Scientist: The target is the alpha-glucosidase SusB from Sphingobacteriaceae: MHTTLVKQLALYVTMYSPLQMAADLPENYEAHQDAFQFIKDVGVDWDDTKILEAEPGDYITIARKEKGKANWFIGAITDENSRQSLISLSFLDKGKKYATIIYKDGKDADWKTNPEAYTIEKRIVTSSSTLKLNLAKGGGAAISLIPVR

The starting minibinder is: GRKVRIIVMRNKKTGKYNIVVKVSGEKPQELEVDYDPDNGDEEKLKKALKKFLKKKFKDLSDKEVKQIIKNIIKLLKIKGYKVLVAQFELKKN

The predicted pose of the binder on its target:
């Protein structure tokens, strides 16, 4: 599969199927337990879906609300071309803060030459926040947003 | 029914398995097991999994617990992987 590690995480948000098995998980998960946490946390069923950006065949950024909870998850994926995205979080509930974990393609990540490079950023966001996402070639971003108040 | 994700992960250093179960609406729960899919005591494993699932997911029926266990055992028997993920919906009958 022509993907970075982070794009594989993002696919758990962007793809929909109750019976789908993931084909290409990180094989050395012991070395990437921090990144693998996203696959443990991401929702299995959804109450809401917001398509934040899309160009069929090229890229998509999707936000989904976990069924029965106030948690949101965002997946962003691109094709062979790297991409910079600026994402408004205005879909979040006003007046709430979200503990946010951003799984990002690392510096010089590339599906072919450097597919496992990633970084993890934590911050607090609100409905007025904007996120800047740098997607590597064959890359993505995966984000969990858990309300704190 | 309720949707479930099962993750089965093999630790190369110890040969043990970590099993993660995420049920819709619940926090993910993880159990480490020392089990050999070729030679291990499957009934002993099923009993441990039942105890774990009932303790961690109090709203699951006995039938739902059995379905989860069946899928965990199925994944453990698949060779040539370090991590396998299955997502499915629990059947009522």
């Amino acid at each position: 599969m022509h993907t970075t590690l982070v794009k594989q995480l993002a696919l758990y948000v962007t793809m929909y199927s109750p019976l789908q098995m993931a084909a290409d998980l990180p094989e050395n998960y012991e070395a990437h337990q921090d990144a693998f946490q996203f696959i443990k946390d991401v929702g299995v069923d959804w109450d809401d879906t917001k398509i934040l950006e899309a160009e069929p065949g090229d890229y998509i950024t999707i936000a989904r609300k976990e069924k029965g909870k106030a948690n949101w998850f965002i997946g962003a994926i691109t094709d062979e071309n790297s991409r910079q995205s600026l994402i408004s979080l205005s879909f979040l509930d006003k007046g709430k803060k979200y503990a946010t974990i951003i799984y990002k393609d690392g510096k010089d990540a590339d599906w072919k030459t450097n597919p496992e490079a990633y970084t993890i950023e934590k911050r607090i966001v609100t409905s007025s926040s904007t996120l800047k996402l740098n997607l590597a070639k064959g890359g993505g971003a995966a984000i969990s947003l858990i309300p704190v108040r | 029914g309720r949707k479930v994700r099962i993750i089965v992960m093999r630790n190369k250093k110890t040969g043990k398995y970590n099993i993660v179960v995420k049920v819709s609406g619940e926090k993910p729960q993880e159990l480490e097991v020392d089990y050999d899919p070729d030679n291990g005591d499957e009934e002993k494993l099923k009993k441990a999994l039942k105890k774990f699932l009932k303790k961690k997911f109090k709203d699951l029926s006995d039938k739902e617990v059995k379905q989860i266990i069946k899928n965990i055992i199925k994944l453990l028997k698949i060779k040539g992987y370090k991590v396998l993920v299955a997502q499915f919906e629990l059947k009522k009958n």

Colleague: All structures and outcomes here are computed predictions, and none has been confirmed by experiment.

Scientist: What do R10Y and K22A do to the binder?

Colleague: Predicted affinity falls. Position 10 only grazes the target either way. Binder Lys22, however, lies along target Asp41 to Val44 and forms a salt bridge with Glu66. Alanine gives up nearly all of that, which is the likelier cost.

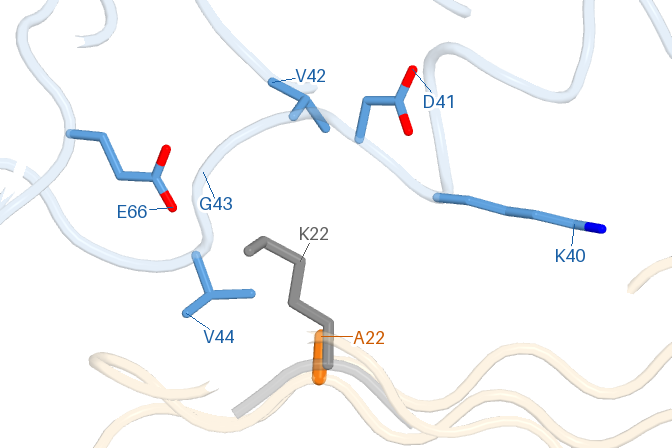
K22A beside target Lys40 to Val44 and Glu66, with the old side chain gray, the new one orange and target residues blue. In every panel, a dashed line is a polar contact in that particular model; the description keeps to bonds found in a majority of the models.

Scientist: How about G25A?

Colleague: Computed binding goes up. The binder's loop glycine hardly reaches the target, whereas alanine rests against target Glu66 and Lys69. Its methyl group probably fills a little space and may steady the loop. This mutant becomes the template, the design that further substitutions build on.

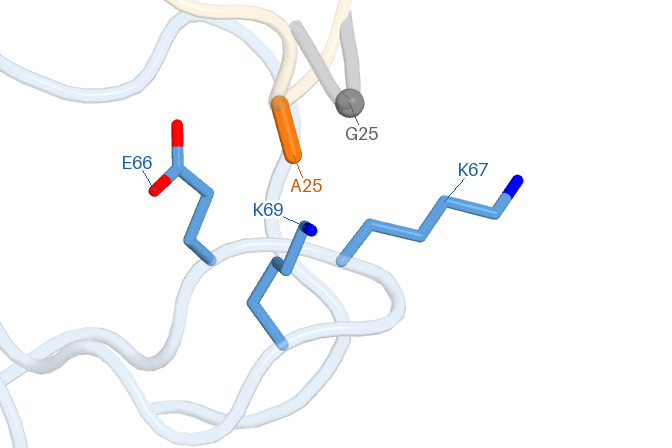
G25A with target Glu66, Lys67 and Lys69.

Scientist: And K3L with E30D?

Colleague: That mutant ranks worse. In the binder's first strand, Leu3 still touches target Val44 and Asp45 but lacks lysine's salt bridge to Asp45. Binder Asp30 loses glutamate's bridge to target Lys40, presumably because it is too short. Either loss could matter.

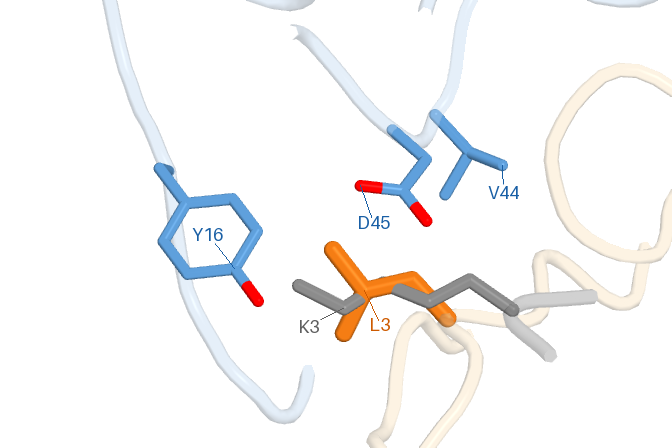
K3L with target Tyr16, Val44 and Asp45.

Scientist: What happens with K12R and V20L?

Colleague: The modelled interaction gets weaker. The backbone hydrogen bond from binder loop position 12 to target Glu30 disappears. Binder Leu20 meets target Lys40 as valine does, but neighboring Pro28 loses that contact, so the larger side chain may crowd the site.

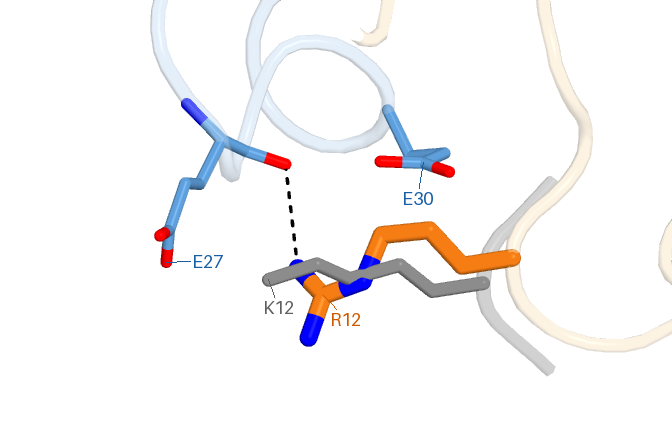
K12R with target Glu27 and Glu30.

Scientist: What about N11Y and A25L?

Colleague: They come out behind in the prediction. Binder position 11 stays peripheral. Leu25 trades alanine's contacts with target Glu66 and Lys69 for one with Lys67, hinting that a small residue fits this loop better.

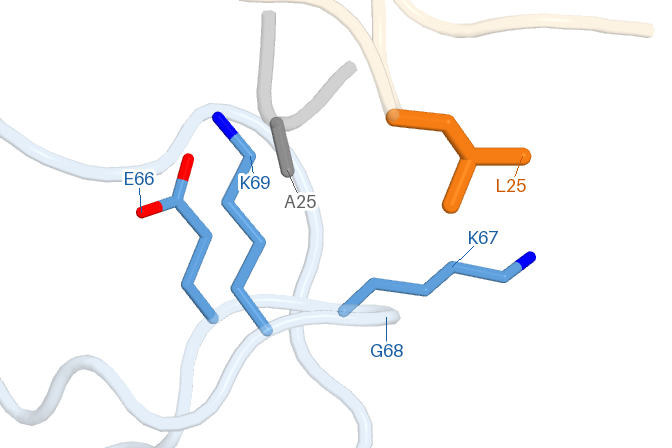
A25L with target Glu66 to Lys69.

Scientist: Suppose the binder has V20H and N71I?

Colleague: Computed binding goes down. His20, on the binder's second strand, still touches target Lys40, but binder Pro28 is again separated from that lysine. In the binder's helix, Ile71 gives up only a faint contact with target Gln20. Bulk at position 20 is a plausible cause, though it is not isolated.

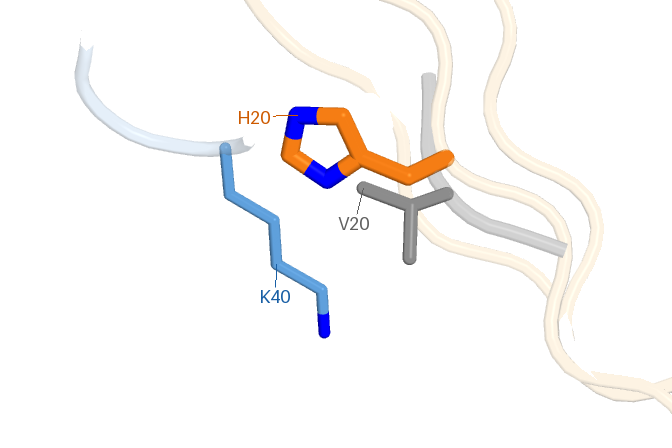
V20H with target Lys40.

Scientist: What does V83F do?

Colleague: Predicted affinity stays about level. On the binder's fourth strand, phenylalanine keeps valine's contacts with target Tyr29 and Phe36 and swaps Leu25 for Ile39. Binder Ile7 and Met9 lose touch with Phe36, so the ring seems to redistribute hydrophobic contact. The template keeps valine.

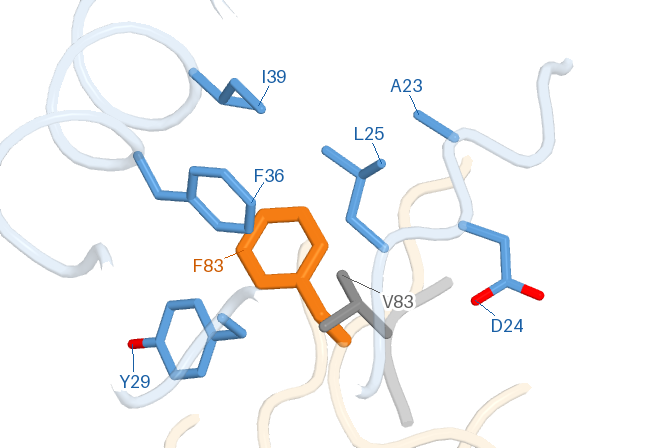
V83F with target Leu25, Tyr29, Phe36 and Ile39.

Scientist: And P28Y together with K82T?

Colleague: The modelled interaction gets stronger. Binder Tyr28 preserves proline's contact with target Lys40 and adds a hydrogen bond to Gln37. Binder Thr82 gives up lysine's hydrogen bond to the target's Glu27 backbone and only brushes that region. The contacts point to tyrosine, but the substitutions come as a pair, and both join the template.

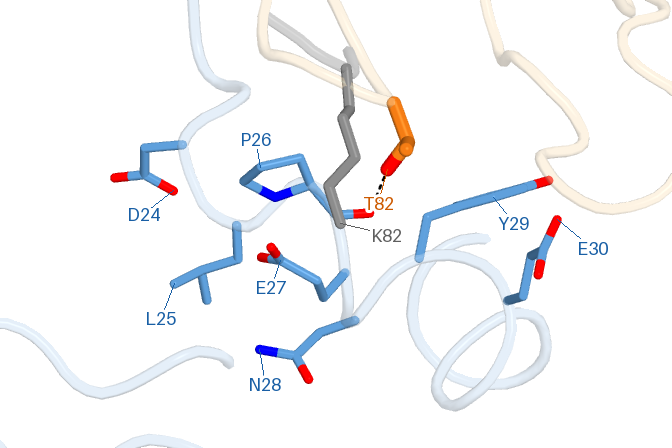
K82T with target Asp24 to Glu30.

Scientist: How do Y28H and E30L fare?

Colleague: Predicted affinity falls sharply. Binder His28 loses the bond to target Gln37 and scarcely reaches Lys40, while Leu30 cannot replace glutamate's salt bridge. Binder Val20 also parts from Lys40, so the grip around that lysine appears to unravel.

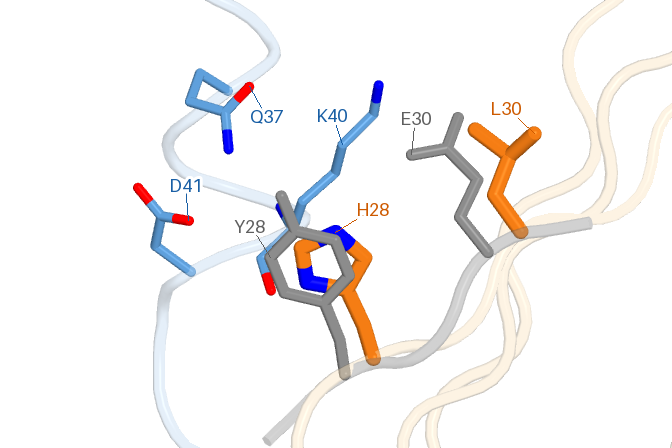
Y28H and E30L with target Gln37, Lys40 and Asp41.

Scientist: What about R5Q with V83T?

Colleague: The mutant ranks far worse. Binder Arg5 hydrogen-bonds to the target backbone at Ile39, Val42 and Gly43, where a helix runs into a loop. Arginine's long, charged side chain suits such carbonyl clusters, and glutamine keeps only the Ile39 bond. Binder Thr83 also brings a hydroxyl to hydrophobic target Leu25 and Phe36, which may add to the cost.

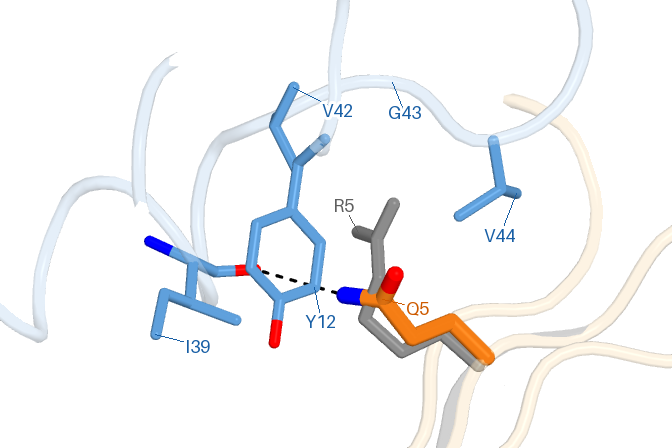
R5Q with target Tyr12, Ile39 and Val42 to Val44.

Scientist: And I7S with K22M?

Colleague: Computed binding goes down. Binder Ile7 sits against target Ile39 and Lys40, but serine is small and polar and keeps little of that contact. Binder Met22 still follows the target's loop at Val42 and Gly43, yet has no charge to pair with Glu66. Both losses probably contribute.

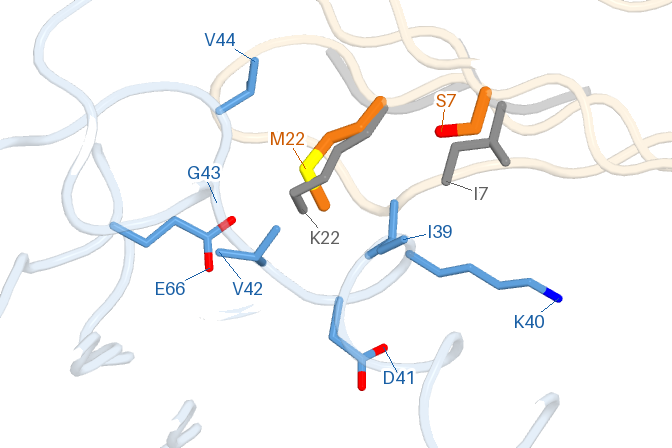
K22M and I7S with target Ile39 to Val44 and Glu66.

Scientist: What does K27E change?

Colleague: The prediction hardly moves. Binder Glu27 forms a salt bridge with target Lys69, which the original lysine only skims. Binder Glu26 loses its backbone bond to Lys69 while Ala25 gains one. Water may compete with the new bridge, limiting its value. The template retains Lys27.

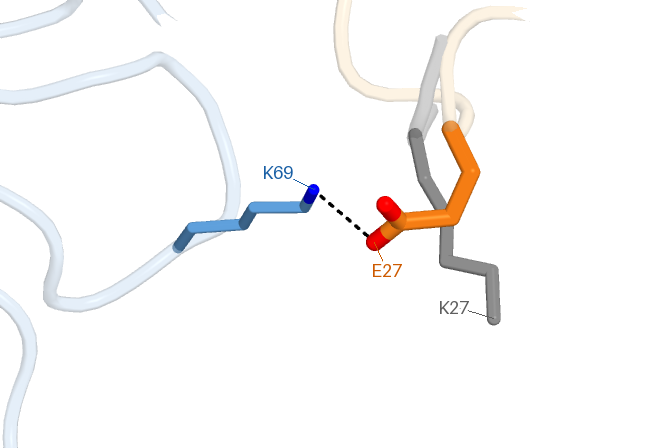
K27E with target Lys69.

Scientist: How about V20A and Y28F?

Colleague: The modelled interaction gets much weaker. Binder Ala20 no longer reaches target Lys40. Phe28 does, but lacks the hydroxyl that bonds to target Gln37. Binder Ile7 also loses target Ile39 and Lys40, suggesting that these contacts support one another.

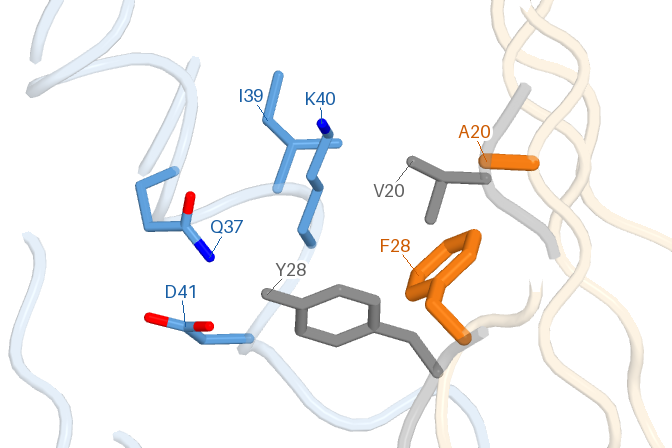
Y28F and V20A with target Gln37, Ile39, Lys40 and Asp41.

Scientist: What happens with K3H and V83F?

Colleague: This mutant comes out ahead in the prediction. Binder His3 replaces the salt bridge to target Asp45 with side-chain and backbone hydrogen bonds, and also reaches Pro18. Binder Phe83 extends valine's contact with target Tyr29 to Phe36 and Ile39. V83F alone is neutral on an earlier template, which suggests a role for histidine, but the background differs and credit remains uncertain. Both enter the template.

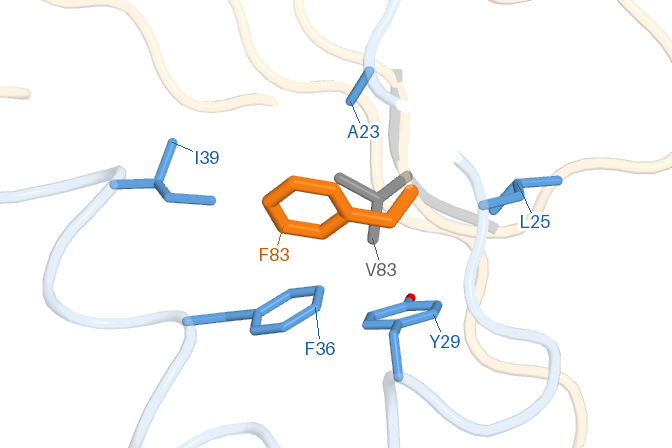
V83F with target Tyr29, Phe36 and Ile39.

Scientist: And R5I with V20D?

Colleague: It ranks far worse, and the prediction cannot place the binder reliably, so there are no new contacts to interpret. Binder Ile5 has no side-chain donors for the target's backbone, and Asp20 puts a charge where valine offers a nonpolar surface to target Lys40. Either could be disruptive.

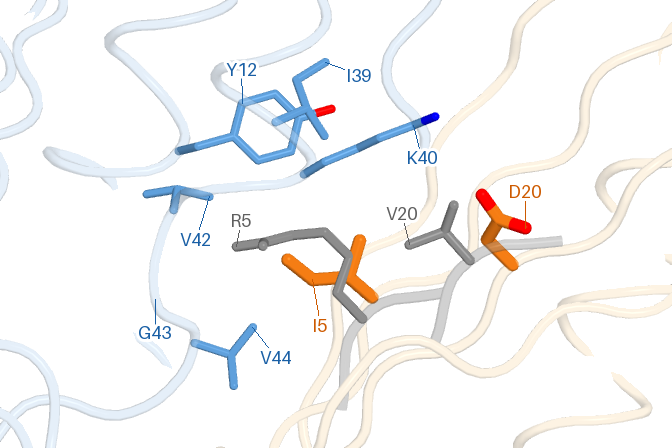
R5I and V20D with target Tyr12, Ile39, Lys40 and Val42 to Val44.

Scientist: Which design is best overall?

Colleague: The template carrying K3H, G25A, P28Y, K82T and V83F ranks far better than the start, with a confidently predicted interface: GRHVRIIVMRNKKTGKYNIVVKVSAEKYQELEVDYDPDNGDEEKLKKALKKFLKKKFKDLSDKEVKQIIKNIIKLLKIKGYTFLVAQFELKKN

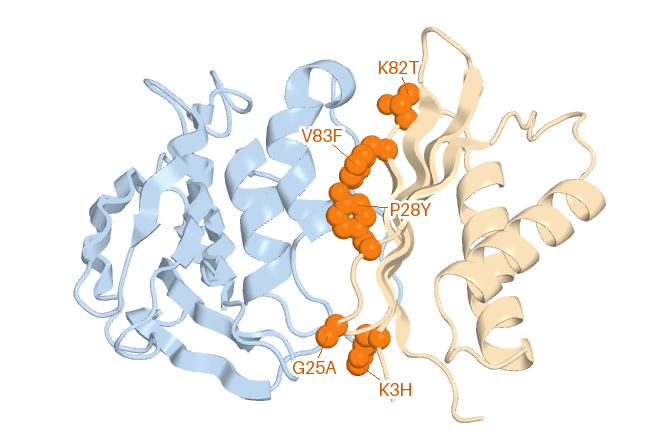
The final complex, with the target pale blue, the binder pale orange and side chains that differ from the start as orange spheres.

Scientist: So what does this target want from a binder?

Colleague: The predictions favor surrounding target Lys40 with binder Ile7, Met9, Val20 and Tyr28, with Glu30 supplying the opposite charge and the tyrosine hydroxyl reaching target Gln37. They favor arginine at binder position 5 for the target backbone at Ile39, Val42 and Gly43, lysine at 22 for target Glu66, and a hydrogen-bonding histidine at 3 for target Asp45. Small alanine suits binder position 25, and valine or phenylalanine at 83 suits the target's hydrophobic patch around Tyr29 and Phe36.

The predictions disfavor shortening or neutralizing those charged side chains, removing the Tyr28 hydroxyl, resizing Val20, putting leucine at 25, or making binder positions 7 and 83 polar. These warnings come from paired substitutions, so each one's individual weight remains an inference.